# Reading the interface between a minibinder and Cupin

The target is Cupin: MPTRARPDTPQALHLPRLAQGTPGEWVRLPGGNVQVVTLSGTLTGPATPGWLVCLTGEAVVDLPLNNFVRLRPGEGYHVTPEQPWTAFGTRDGTTLLLNAGESL

The starting binder is a helical design of 94 residues: NRLRRALIEEGAAESPRLRREAARIFRAVGSDRAQEPLEDFFEGDRELMQEFMRAIRRAGGREREVAREYLRRLGEIFMEFVRRAERIARELAQ

The two are predicted to dock like this:
């Protein structure tokens, strides 16, 4: 049965809750190159360049040559395919957003 | 310099492993009281890496000794974090 009544009120998406439904799996947002993930163990970063932003919790992003960056909520780091990365959270429910850039 | 690169790569496995282990311990404690110990470990890890990179460039044949000292000191700051986290966990359990 199709539903005919729809609220016309604009609705925000709560991105961490969306990602928490599939821990460790990226959830792609409609209409763009944005995806979100709730960390579960160690995440291998995709080769997609873009801005990696912490939404909740705290993440450690491991980089080549024993470098790393800590991302607290609102902090971002520009990831590239030339610097393969992994990430893990220091808090349960840590959620990252990747705003993917154009690769070429 | 192949020896220098190889020793850096060997350290690259241990430091991230200890960062992940520290994060696991922090989550298990479940208290922001452990935040400062965790930050002290992360900053100490960064400082040791910077010292290691300077020292290995100047090692002049002592690259293995320099790498061994780095790993020893890394283990020391990690164990200090563990002791602080364990004390906090005990205090929270009373």
């Amino acid at each position: 049965m199709p539903t005919r009544a729809r609220p016309d009120t604009p609705q925000a998406l709560h991105l961490p809750r969306l990602a928490q439904g599939t821990p460790g799996e990226w959830v792609r947002l409609p209409g763009g190159n944005v995806q979100v993930v709730t960390l579960s163990g160690t995440l291998t970063g995709p080769a997609t360049p873009g801005w990696l932003v912490c939404l909740t919790g705290e993440a450690v992003v491991d980089l080549p040559l024993n470098n790393f960056v800590r991302l607290r909520p609102g902090e971002g780091y520009h990831v590239t395919p030339e610097q393969p990365w992994t990430a893990f959270g220091t808090r349960d429910g840590t959620t990252l957003l990747l705003n993917a850039g154009e690769s070429l | 310099n192949r020896l220098r690169r190889a020793l850096i790569e060997e350290g690259a496995a241990e430091s991230p492993r200890l960062r992940r282990e520290a994060a696991r311990i922090f989550r298990a404690v479940g208290s922001d009281r452990a935040q400062e110990p965790l930050e002290d470990f992360f900053e100490g890890d960064r400082e040791l890496m910077q010292e290691f990179m300077r020292a290995i460039r100047r090692a002049g044949g002592r690259e293995r000794e320099v790498a061994r000292e780095y790993l020893r000191r890394l283990g020391e700051i990690f164990m200090e974090f563990v002791r602080r986290a364990e004390r906090i966990a005990r205090e929270l359990a009373q």

The site spans several strands of the target and their adjoining loops. The strands present hydrophobic V60, F68 and F88 alongside charged D62 and R70. One loop offers L65 and N66, while another, just past G89, carries T90, R91 and D92. The binder meets this surface with its first two helices.

All structures and binding effects here are computed estimates, and none has been tested experimentally. Each round edits the incumbent, the best design so far, and is judged against it.

## The strand surface and the N66 loop

Round 1 makes the edit R20->H in helix 1, where arginine rests against the target's F88. Predicted binding worsens. The variant cannot be placed reliably, so its contacts are unknown, though histidine may be too short to cover the ring as arginine does.

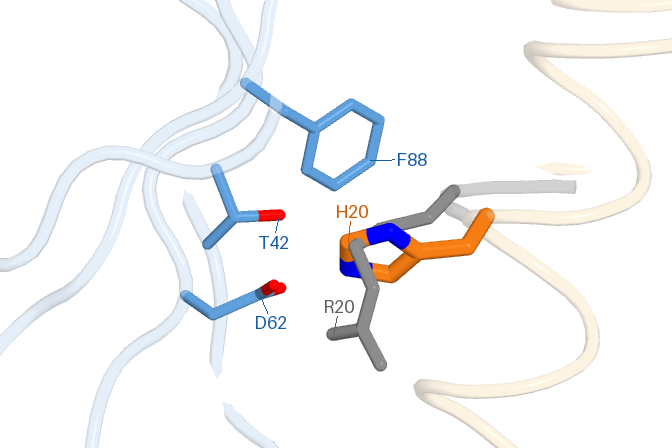
R20->H near target T42, D62 and F88, with the old side chain gray, the new one orange and target residues blue. These views use one predicted model apiece and draw its polar contacts as dashes; the text follows the consensus of the predictions, so the two can differ.

Round 2 tries F42->W in helix 2, whose phenylalanine nestles among the target's V60, F68, R70 and T90. The variant's computed affinity falls sharply, and no dependable binding geometry emerges. A space bordered by these residues probably has little room for tryptophan's larger ring system.

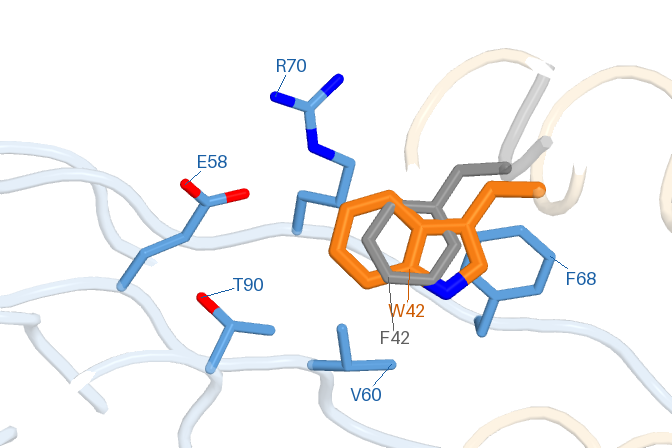
F42->W among target E58, V60, F68, R70 and T90.

In round 3, A12->R replaces a helix 1 alanine that only grazes the target's N66. Incorporating it is expected to reduce affinity. The arrangement of the complex becomes uncertain, so crowding of the loop by the long arginine is only a guess.

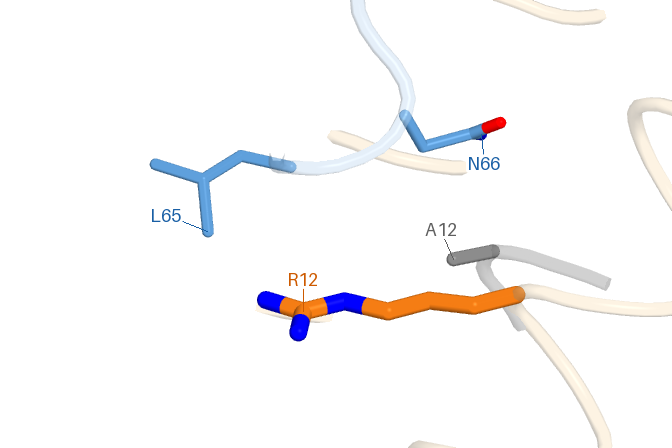
A12->R beside target L65 and N66.

Round 4 brings M49->W to helix 2, where methionine lies against the target's N66. Carrying it, the design is predicted to be a far stronger binder, and it becomes the incumbent. Tryptophan keeps that contact and adds a hydrogen bond to the backbone of target L65, although binder R27 stops packing against target D92. The likely advantage is that tryptophan combines a broad surface with a ring NH, a hydrogen bond donor that methionine's side chain lacks.

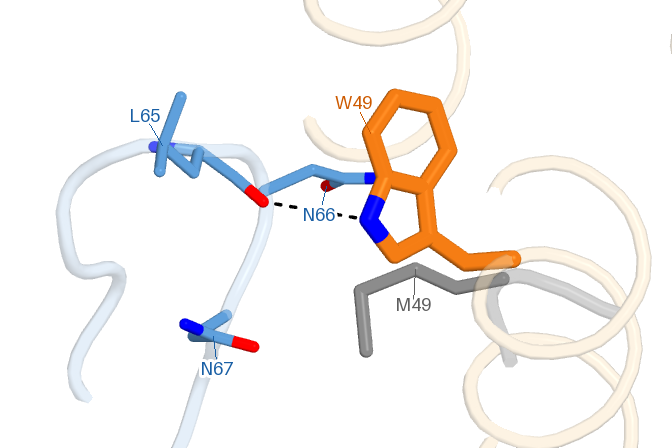
M49->W beside target L65, N66 and N67.

## Around G89, T90 and F68

Round 5 tests R27->M in helix 1. This arginine hydrogen bonds to the backbone of target G89, lies along T90 and R91, and forms a salt bridge with D92. Engineered into the incumbent, the edit greatly loosens modelled binding and leaves no trustworthy placement. Methionine can imitate arginine's greasy stem, so the missing polar tip is the likely problem.

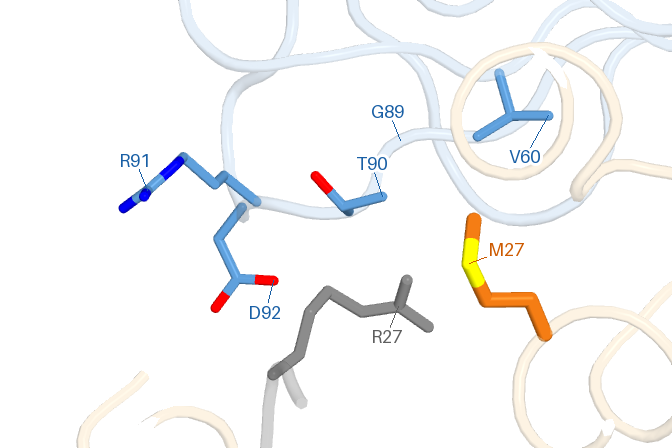
R27->M overlaid on the earlier design's pose, near target G89, T90, R91 and D92.

Round 6 makes R46->D in helix 2, where arginine both leans on the target's F68 and hydrogen bonds to its backbone. Under this edit, predicted affinity goes down steeply. The new contacts cannot be read with confidence, but aspartate is short, oppositely charged and unable to donate a side-chain hydrogen bond, so it probably fills neither role.

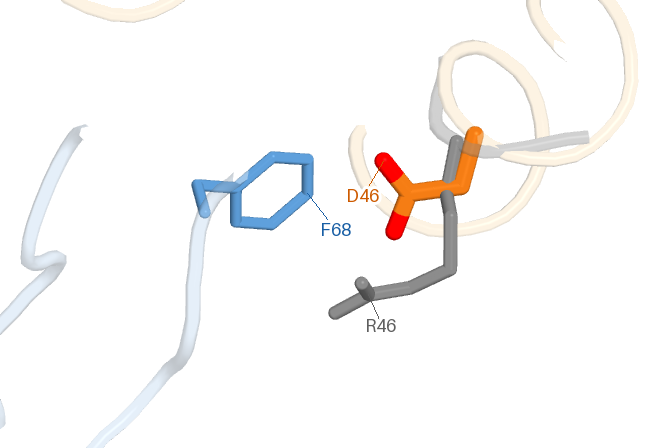
R46->D overlaid on the earlier design's pose, beside target F68.

Round 7 turns to L38->F, at a helix 2 leucine touching the target's T90. Binding worsens in the model. Phenylalanine still reaches T90, but the binder's F42 loses its own contact with that threonine. The bigger ring seems to take up room at the expense of a neighbor one helical turn away.

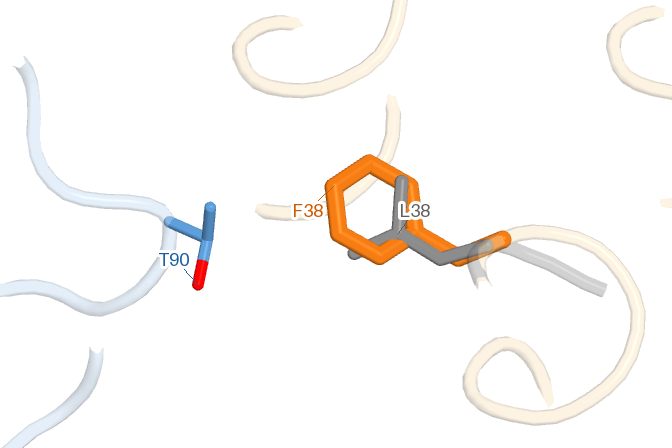
L38->F beside target T90.

Round 8 tries R27->K, at the arginine that engages the target from G89 to D92. The variant's computed affinity is about the same, and the incumbent keeps arginine. Lysine preserves the G89 backbone hydrogen bond and the packing along T90 and R91, without the D92 salt bridge. Set beside methionine, this suggests that a long, positive hydrogen bond donor matters more here than that particular charge pair.

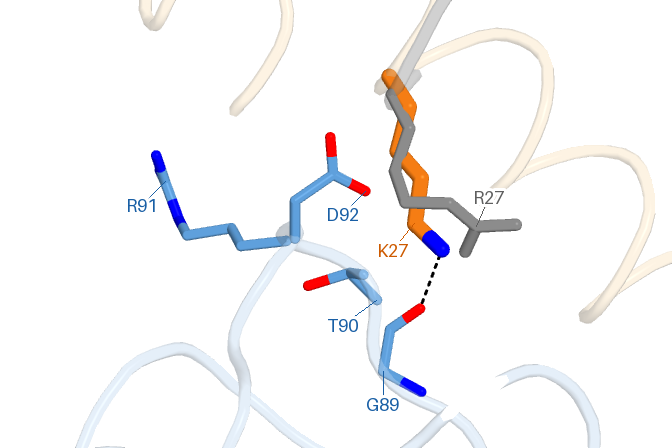
R27->K near target G89, T90, R91 and D92.

## The charged residues around the strands

Round 9 shortens a helix 2 side chain with E39->D. The glutamate forms a salt bridge with the target's R70 while sitting near the like-charged E58. The edit is expected to boost affinity, and it is carried forward. Aspartate remains near E58 but pairs with both R70 and R72, and binder R27 regains its packing against target D92. The shorter acid may hold its charge in a better position among the target's arginines.

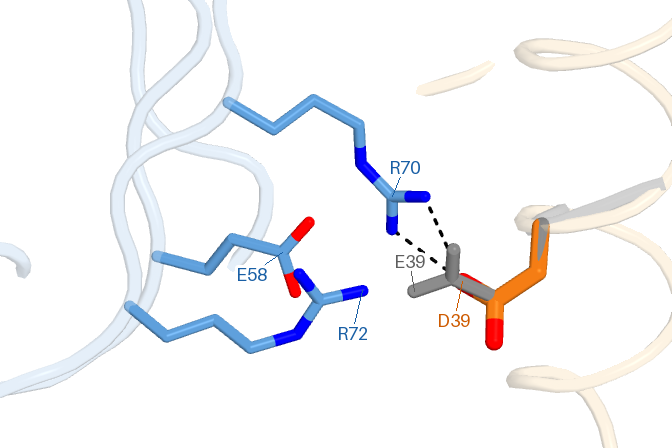
E39->D near target E58, R70 and R72.

Round 10 combines R19->P + R20->L in helix 1. Binder R19 forms a salt bridge with target D62, hydrogen bonds to N66 and rests on F68, while binder R20 covers target F88. With both edits, the design is predicted to bind far more weakly than the incumbent, and its position on the target is unresolved. Proline removes a charge and tends to disrupt helices, making it a natural suspect, but its effect cannot be separated from leucine's.

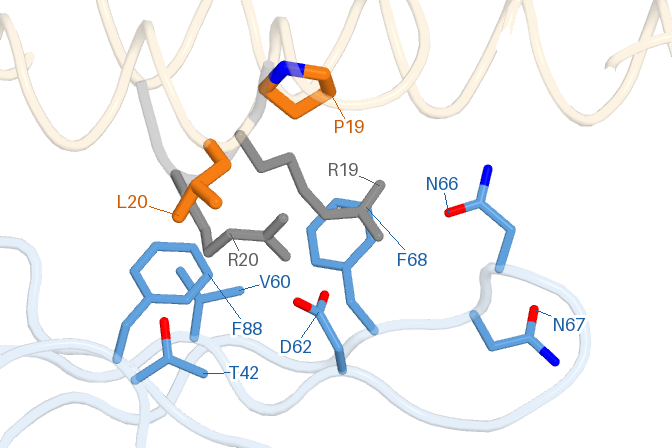
R19->P + R20->L overlaid on the earlier design's pose, with target residues including D62, N66, F68 and F88.

Round 11 pairs D32->R + D39->E in helix 2. Binder D32 makes a salt bridge to target R91, and binder D39 does so to target R70 and R72. Together the edits loosen modelled binding. The new arginine puts a positive charge near R91, glutamate keeps R70 but loses R72, and binder R27 again gives up its packing against target D92. Repulsion plausibly contributes, but the pair also undoes the favorable edit of round 9, so the cost of D32->R alone is unknown.

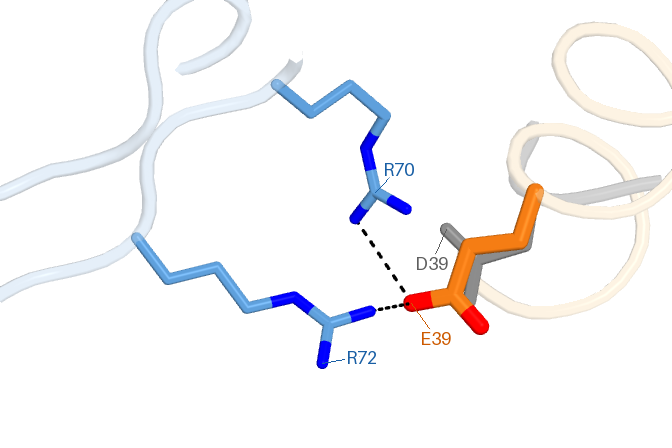
D39->E beside target R70 and R72.

Round 12 introduces Q35->E + Y70->F. The helix 2 glutamine hydrogen bonds to target R91, and the helix 3 tyrosine just brushes target N66. Under these edits, computed affinity drops a long way, with no reliable complex to inspect. The new acid might be repelled by the target's nearby E58, or the tyrosine hydroxyl might support the binder's fold. This round cannot distinguish the two.

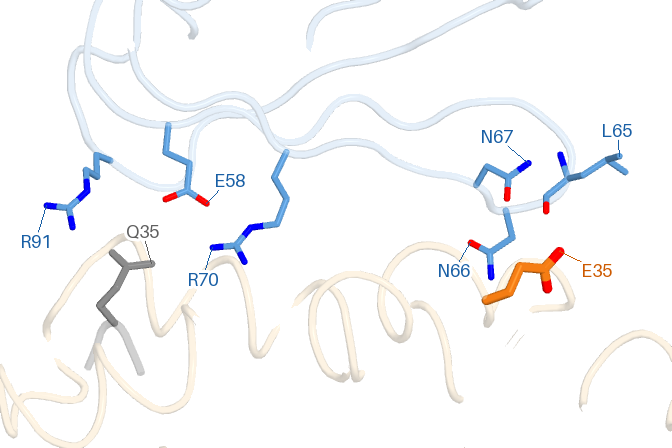
Q35->E overlaid on the earlier design's pose, with target residues including E58, R70 and R91.

## Along T90, D62 and F68

Round 13 makes P16->A + F26->N in helix 1. The proline contacts target N66, and the phenylalanine lies across target T90 and R91. Predicted binding improves, and both edits join the incumbent. Alanine only skims target D62 and N66, while asparagine hydrogen bonds to the T90 backbone. Elsewhere, binder A12 settles against target N66 and binder Q35 gains a hydrogen bond to target E58. A more regular helix and the new backbone bond could each help, but neither edit is tested alone.

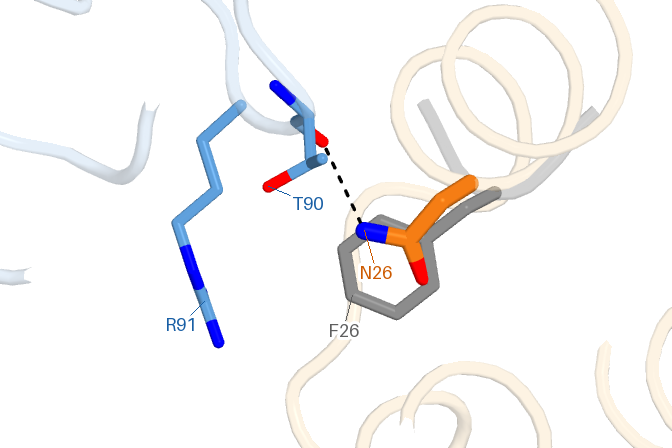
F26->N beside target T90 and R91.

Round 14 tests D45->I, at a helix 2 aspartate in marginal contact with the target's F68. The variant's modelled affinity is essentially unchanged, so aspartate stays. Isoleucine does press against F68, but hydrogen bonds disappear between binder S15 and target N66, and between binder W49 and the target's L65 backbone. The gain and the losses may roughly cancel.

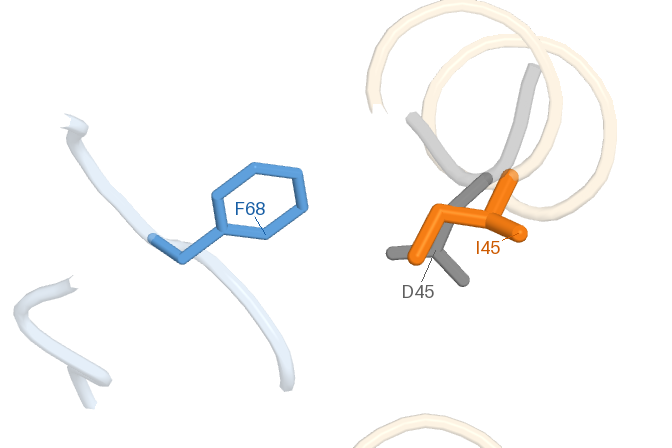
D45->I beside target F68.

Round 15 applies R19->Q + R46->H to two arginines that touch the target's F68. The first also bonds to target D62 and N66, the second to the F68 backbone. Incorporating the pair is expected to reduce affinity severely, and the variant finds no convincing placement. Both replacements are shorter and largely uncharged, so lost reach and charge are plausible causes, in unknown shares between the two positions.

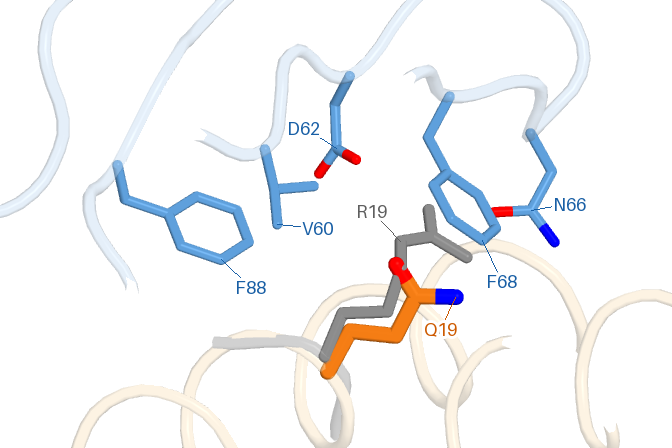
R19->Q overlaid on the earlier design's pose, near target D62, N66 and F68.

Round 16 tries R19->K + N26->Q. The arginine engages target D62, N66 and F68, and the asparagine bonds to the backbone of target T90. Carrying both edits, the design is predicted to be a weaker binder than the incumbent. Lysine retains the same kinds of contact as arginine, whereas glutamine touches T90 without the hydrogen bond. That points toward glutamine's extra carbon misplacing its amide, although a cost from lysine cannot be excluded.

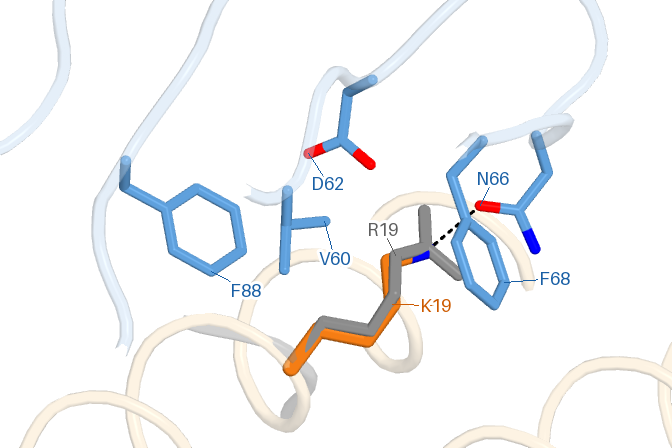
R19->K near target V60, D62, N66, F68 and F88.

## The interface as a whole

The best design of the series is the one from round 13: NRLRRALIEEGAAESARLRREAARINRAVGSDRAQEPLDDFFEGDRELWQEFMRAIRRAGGREREVAREYLRRLGEIFMEFVRRAERIARELAQ

It carries P16->A + F26->N + E39->D + M49->W and is predicted to bind far better than the start, with a confidently modelled interface. In this complex, binder D39 pairs with target R70 alone, so the R72 salt bridge of round 9 should be read cautiously.

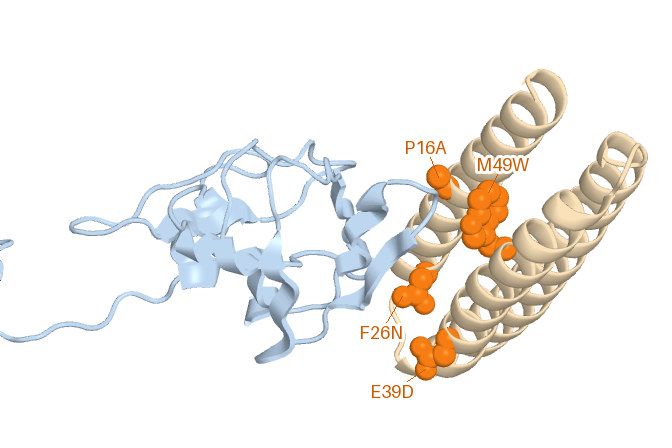
The final complex, with the target pale blue, the binder pale orange and side chains that differ from the start as orange spheres.

The predictions favor a closely fitted hydrophobic center. Binder F42 sits among target V60, F68, R70 and T90, supported by binder L38 against T90, A23 against F88 and T90, and R20 against F88. Phenylalanine at 42 and leucine at 38 both fare better than the larger replacements tried.

Around that center, they favor side chains that hydrogen bond to the target's backbone: tryptophan at binder position 49 for L65, arginine at 46 for F68, and arginine or lysine at 27 for G89. Asparagine at 26 does the same for T90 and is favored together with alanine at 16. Complementary polar groups complete the surface, with binder R19 facing target D62, binder D32 and D39 facing target R91 and R70, and the binder's neutral Q35 linking target E58 and R91.

The models argue against extra bulk at binder positions 12, 38 and 42, histidine at 20, and losing the long, positive donors at 27 and 46. Paired edits add more tentative warnings against removing the charge at 19, lengthening 26, reversing the charge at 32 or placing an acid at 35. Added hydrophobic contact, as at 45, brings no predicted benefit when hydrogen bonds elsewhere are lost with it.